Biochemist: We start from an antibody Fv designed against a relaxase/mobilization nuclease domain-containing protein from Campylobacter concisus.

Target sequence: MLVKFLRTYTGGGLGSINYLLNERKAAGTARVIKGDENLTRAIIKGITYKQKTCFGVLSFEEKYDFLTEEQKLKIIKDFERALLGEYMLERTNVLWVEHSDKDGRLELNFLIPKR

Starting design: VH: DVQLQESGPSLVKPSQTLSLTCSVTGDSITNKHWSWIRKFPGNRLEYMGYVEYNGSTSYNPSLKSRISITRDTSKNQYYLDLNSVTTEDTATYYCANYRGDYWGQGTLVTVSA VL: DIVLTQSPATLSVTPGNSVSLSCRASQSVEQVLHWYQQKSHESPRLLIKFGNQLHSGIPSRFSGSGSGTDFTLSINSVETEDFGMYFCQQNVTSPSTFGGGTKLEIK

How does it sit?

Structural biologist: The structures, and every verdict on whether binding rises, falls or holds, are computed rather than measured. H: and L: mark the binder's heavy and light chains, unprefixed residues are the target's, and numbering is sequential along each chain.

The heavy chain covers a target loop. H:H33 and H:Y53 lie against F66, while H:Y50 and H:Y98 meet T68. H:Y98 also hydrogen-bonds to the backbone of E69 in the adjoining helix, and H:R99 rests on D65, near the similarly charged K72. From the light chain, L:V32 meets E69, L:V92 meets L73, and L:F50 spans E69 and the strand residue R31.

Biochemist: Imagine a candidate differing only by H:Y53F/H:R99E. How does its affinity compare?

Structural biologist: It is predicted to be far lower, so we keep the start. H:Y53 in CDR-H2 loses its hydroxyl beside F66, and H:R99 in CDR-H3 reverses charge beside D65. Repulsion from D65 is plausible, but the candidate has no reliable placement, and neither change is isolated.

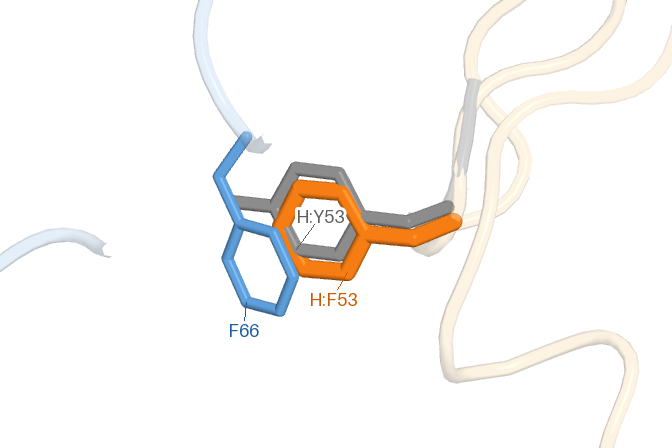
H:Y53F laid onto the earlier design's pose beside F66, with the old side chain gray, the new one orange and the target blue. These views use one predicted model apiece and draw its polar contacts as dashes; the text counts only contacts that most of the models share.

Biochemist: What does H:E52D do to binding?

Structural biologist: It leaves predicted binding about the same and is not kept. This CDR-H2 glutamate grazes T68 and Q71, whereas the shorter aspartate hydrogen-bonds to Q71. H:Y50 gains hydrogen bonds to T68 and E70, and H:H33 reaches T68. The new bonds may only repay the cost of displacing water.

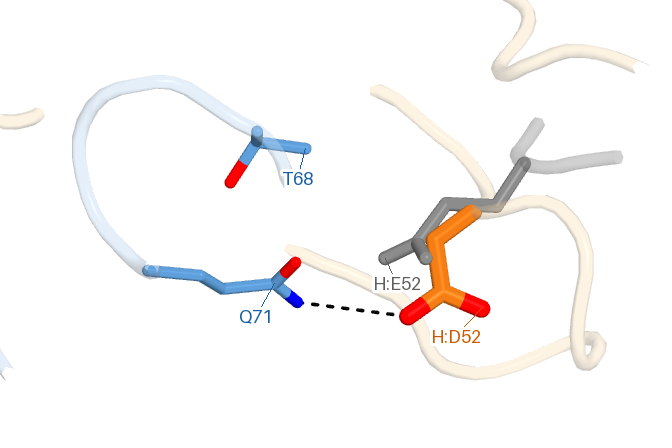
H:E52D with target residues T68 and Q71.

Biochemist: Is the effect of H:Y50H/L:Q31V positive, negative or null?

Structural biologist: Strongly negative in the prediction, so both are dropped. A smaller, more polar ring replaces the CDR-H2 tyrosine on T68, and valine removes the amide of a CDR-L1 glutamine that brushes V32. With no dependable pose, I cannot divide the blame.

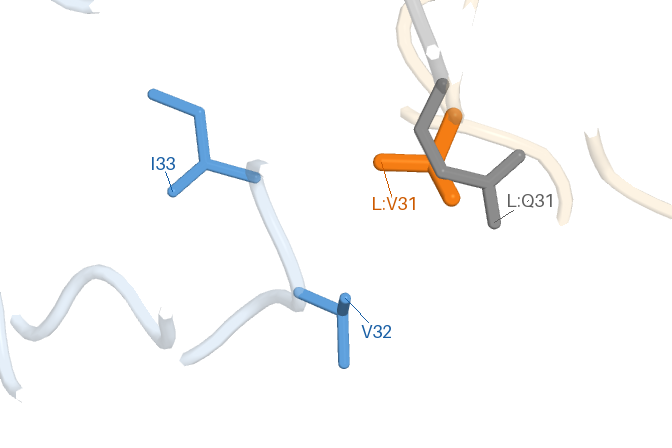
L:Q31V with target residues V32 and I33.

Biochemist: What is the expected outcome of L:T93N?

Structural biologist: Likely comparable binding, and the working design stays. Threonine and asparagine both just skim E70, suggesting that this CDR-L3 side chain contributes little.

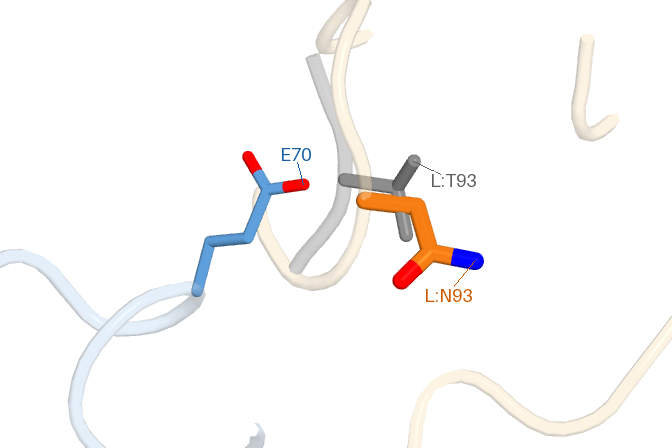
L:T93N beside target residue E70.

Biochemist: Suppose the only difference is L:Q31E.

Structural biologist: Predicted affinity is far lower, so glutamine stays. Its faint contact with V32 gives way to a complex that cannot be placed confidently. The two side chains are nearly the same shape, so I suspect the negative charge or the loss of a hydrogen-bond donor.

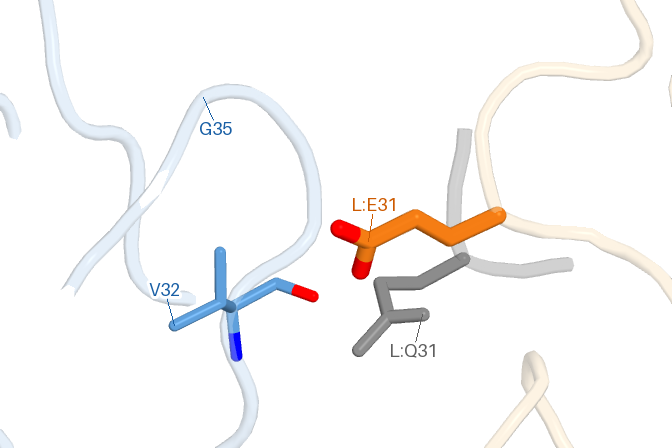
L:Q31E with target residues V32 and G35.

Biochemist: Explain what H:Y98V/L:T93E does.

Structural biologist: It severely impairs modelled binding and is discarded. No trustworthy pose emerges. Valine may be too short to replace the CDR-H3 tyrosine against T68 and the E69 backbone, while the new glutamate may repel E70, which L:T93 skims. Either could be responsible.

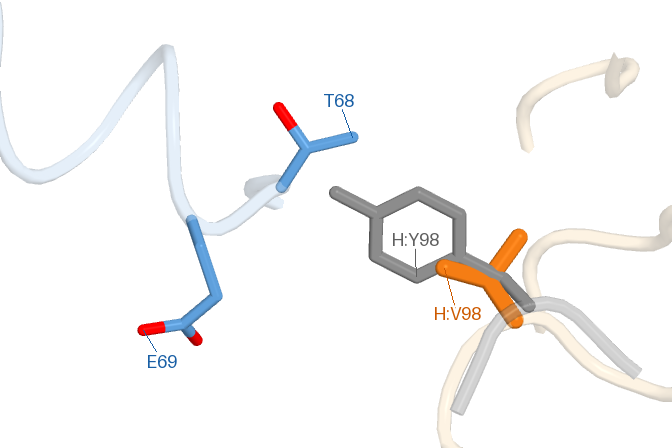
H:Y98V with target residues T68 and E69.

Biochemist: Is L:Q31H positive, negative or null?

Structural biologist: Positive for predicted affinity, and this becomes the working design. Where glutamine only brushes V32, histidine lies against V32 and K34 and hydrogen-bonds to the G35 backbone. A flat ring with polar nitrogens seems to suit the end of this strand. The gain comes even though H:R99 loses contact with D65.

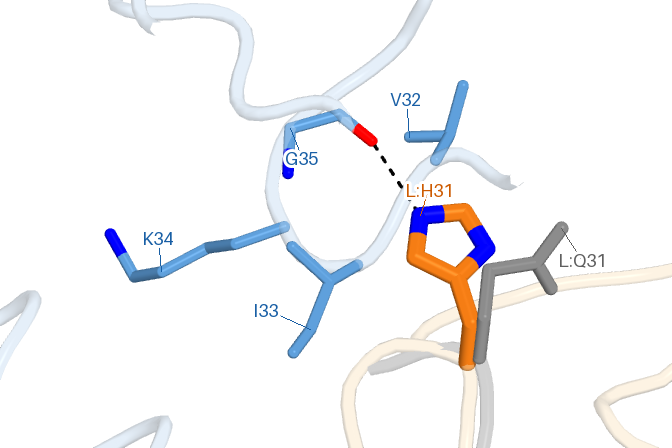
L:Q31H with target residues V32, I33, K34 and G35.

Biochemist: What should we expect from adding H:R99K/L:V32N?

Structural biologist: Likely improved binding, and both changes carry forward. H:R99, now resting on Y64 and still near K72, becomes a lysine that forms a salt bridge with D65. In CDR-L1, asparagine keeps valine's contact with E69 and adds a hydrogen bond. Each gives an acidic residue a suitable partner, so neither gets sole credit. Hydrogen bonds from H:H33 to the F66 backbone and from L:S94 to E70 are lost.

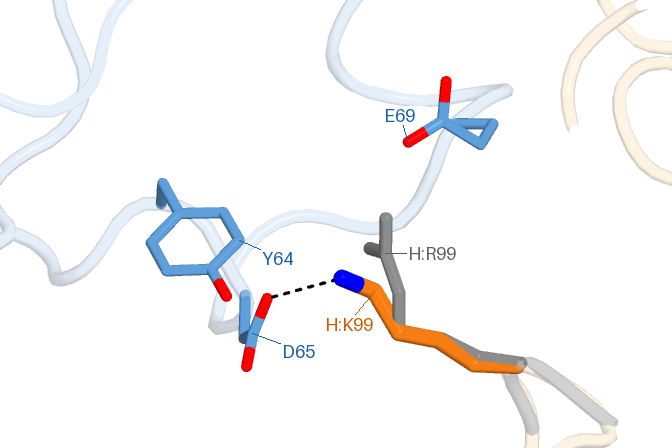
H:R99K with target residues Y64, D65 and E69.

Biochemist: Picture that design with H:Y53E/L:E30Y. How does it compare?

Structural biologist: Its computed affinity is far lower, and we keep neither change. A charged group replaces the ring on hydrophobic F66, and a bulky, neutral tyrosine replaces the CDR-L1 glutamate against positive K34. Both could be poor matches, but the pose is too uncertain to tell.

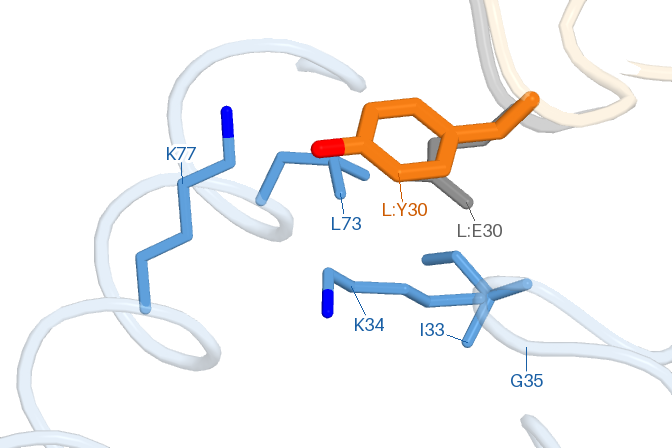
L:E30Y laid onto the earlier design's pose, with target residues I33, K34, G35, L73 and K77.

Biochemist: How does H:N31D/L:F50T affect binding?

Structural biologist: It impairs predicted binding and is set aside. In CDR-H1, aspartate grazes F66 just as asparagine does. In CDR-L2, phenylalanine spans R31 and E69, but threonine reaches only R31. That lost coverage is a plausible cause, although the added heavy-chain charge may also matter.

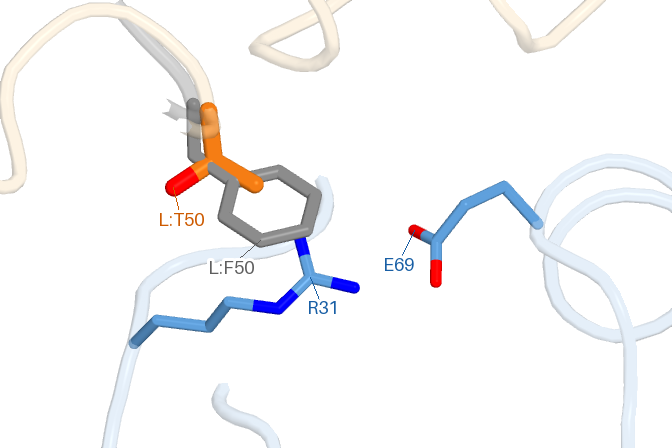
L:F50T with target residues R31 and E69.

Biochemist: Which way, if any, does H:Y50F/H:Y98R move affinity?

Structural biologist: The predicted effect is strongly negative, so both tyrosines stay. H:Y50 loses its hydroxyl beside T68, and a flexible, charged arginine replaces the tyrosine that meets T68 and the E69 backbone. The latter is chemically more drastic, but the changes come together and yield no credible pose to inspect.

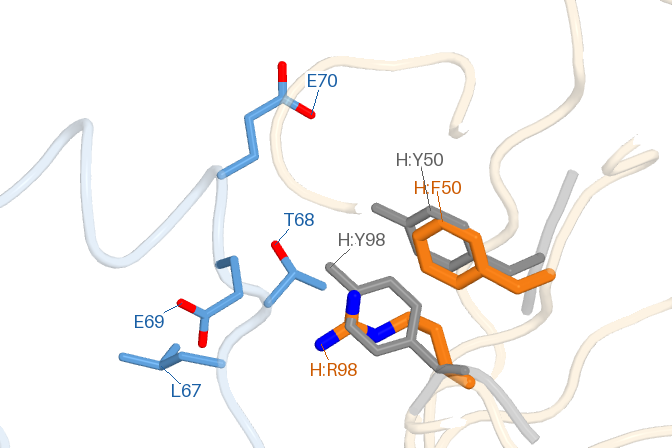
H:Y50F/H:Y98R with target residues L67, T68, E69 and E70.

Biochemist: Give me the expected outcome of H:Y53Q.

Structural biologist: Likely comparable to the working design, which stands. Glutamine still lies against F66, so that contact apparently needs no aromatic ring. H:H33 loses touch with F66, L:H31 leaves I33, and the H:K99 salt bridge to D65 goes, all without an evident net cost.

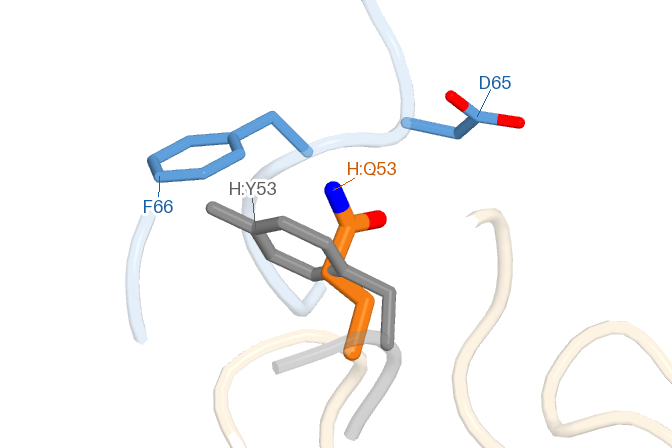
H:Y53Q with target residues D65 and F66.

Biochemist: Imagine H:Y98D alone. Where does affinity land?

Structural biologist: Lower, by the prediction, so it is not adopted. Aspartate loses both T68 and the hydrogen bond to the E69 backbone, and finds no lasting partner. It is probably too short, and its charge may be unwelcome near E69 and E70. H:H33 regains its bond to the F66 backbone and H:K99 settles against D65, without making up the loss.

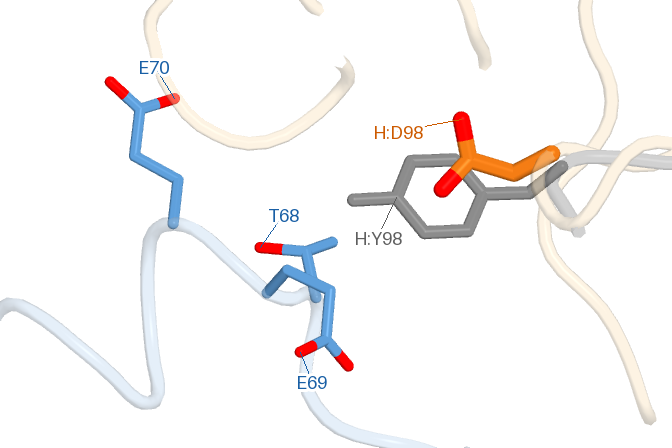
H:Y98D with target residues T68, E69 and E70.

Biochemist: What does H:N31A/L:F50Y do?

Structural biologist: It leaves modelled binding roughly unchanged and is not carried forward. Alanine skims F66 as asparagine does, and tyrosine preserves phenylalanine's reach across R31 and E69, consistent with a ring being useful there. H:K99 trades its salt bridge for simple contact with D65, while H:H33 bonds to the F66 backbone.

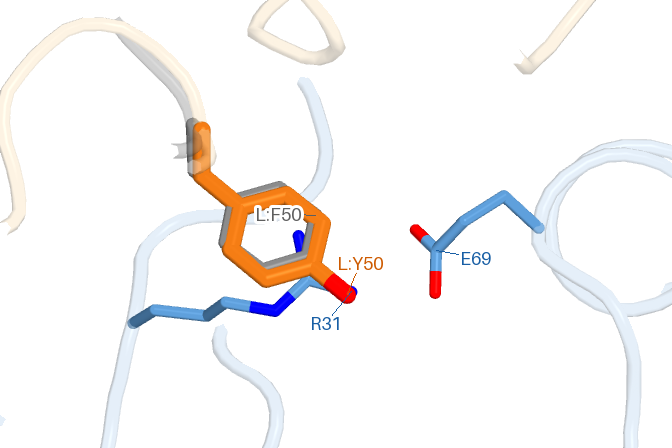
L:F50Y with target residues R31 and E69.

Biochemist: Is H:Y98H positive, negative or null?

Structural biologist: Essentially null in the prediction, so tyrosine remains. Histidine keeps the T68 contact but loses the bond to the E69 backbone, and L:N32 loses its own bond to E69. Set beside the aspartate result, this suggests that a ring against T68 matters more than those hydrogen bonds.

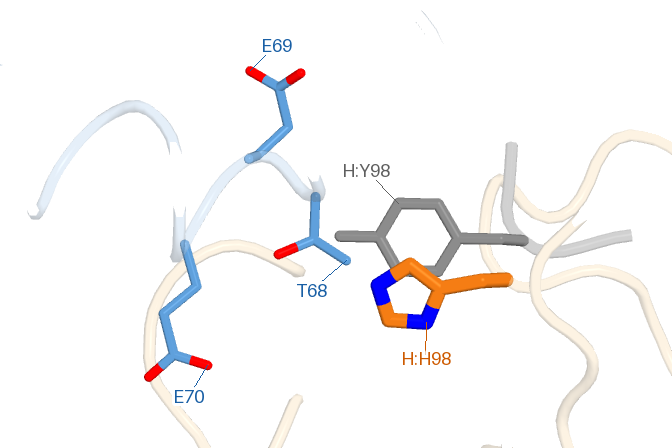
H:Y98H with target residues T68, E69 and E70.

Biochemist: What is expected of H:Y53V?

Structural biologist: Likely similar binding, leaving the working design as it is. Valine takes tyrosine's place against F66, and H:H33 gains contact with T68 and a bond to the F66 backbone. As with glutamine, a smaller uncharged side chain seems sufficient.

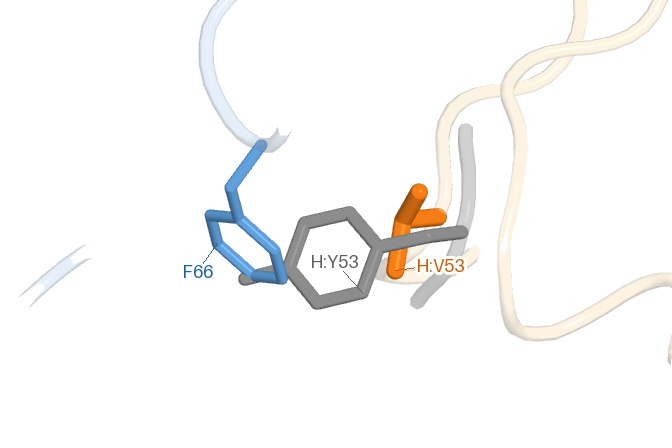
H:Y53V beside target residue F66.

Biochemist: Consider a candidate differing only by L:S96H. How does it compare?

Structural biologist: It has higher predicted affinity and becomes the working design. Neither serine nor histidine at this CDR-L3 position touches the target consistently. L:N91 gains contact with E69, while L:V92 leaves E69 and L:H31 leaves I33. The loop may settle differently, but the contacts do not explain the gain.

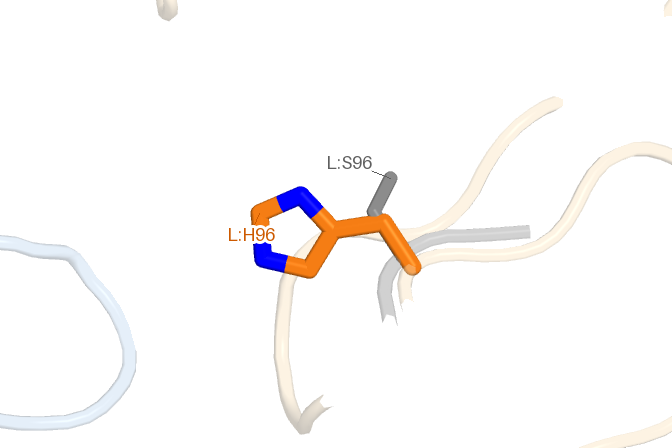
L:S96H, with no target residue close enough to be drawn.

Biochemist: Which design comes out best overall?

Structural biologist: The one carrying H:R99K/L:Q31H/L:V32N/L:S96H. It is predicted to bind far better than the start, with moderate confidence in its interface.

Final design: VH: DVQLQESGPSLVKPSQTLSLTCSVTGDSITNKHWSWIRKFPGNRLEYMGYVEYNGSTSYNPSLKSRISITRDTSKNQYYLDLNSVTTEDTATYYCANYKGDYWGQGTLVTVSA VL: DIVLTQSPATLSVTPGNSVSLSCRASQSVEHNLHWYQQKSHESPRLLIKFGNQLHSGIPSRFSGSGSGTDFTLSINSVETEDFGMYFCQQNVTSPHTFGGGTKLEIK

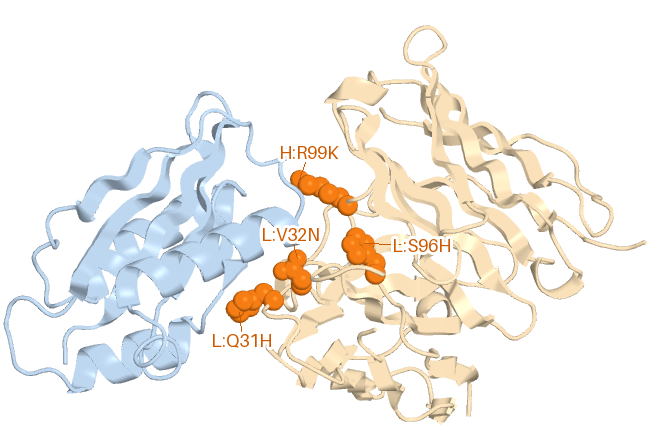
The whole final complex, with the target pale blue, the binder pale orange and the side chains that differ from the start as orange spheres.

Biochemist: So what does this target want from a binder?

Structural biologist: The predictions favor rings over the loop and complementary partners for its acidic neighbours. H:H33, H:Y50, H:E52 and H:Y98 gather around T68, with histidine an acceptable substitute for H:Y98. H:H33 and H:Y53 cover F66, and glutamine or valine can replace that tyrosine. Lysine at H:99 facing D65 and asparagine at L:32 facing E69 are favored as a pair.

Along the strand, they favor histidine at L:31, against V32, K34 and the G35 backbone, and apparently an aromatic ring at L:50 across R31 and E69. L:E30 meets K34 and L73, while L:N91, L:V92 and L:S94 line the helix. Histidine at L:96 helps, seemingly indirectly.

They argue against glutamate at L:31 and aspartate at H:98, each unfavorable alone. Glutamate at H:53, H:99 or L:93, valine or arginine at H:98, threonine at L:50, valine at L:31, and replacements for H:Y50 or L:E30 also deserve caution, though that evidence comes only from paired changes.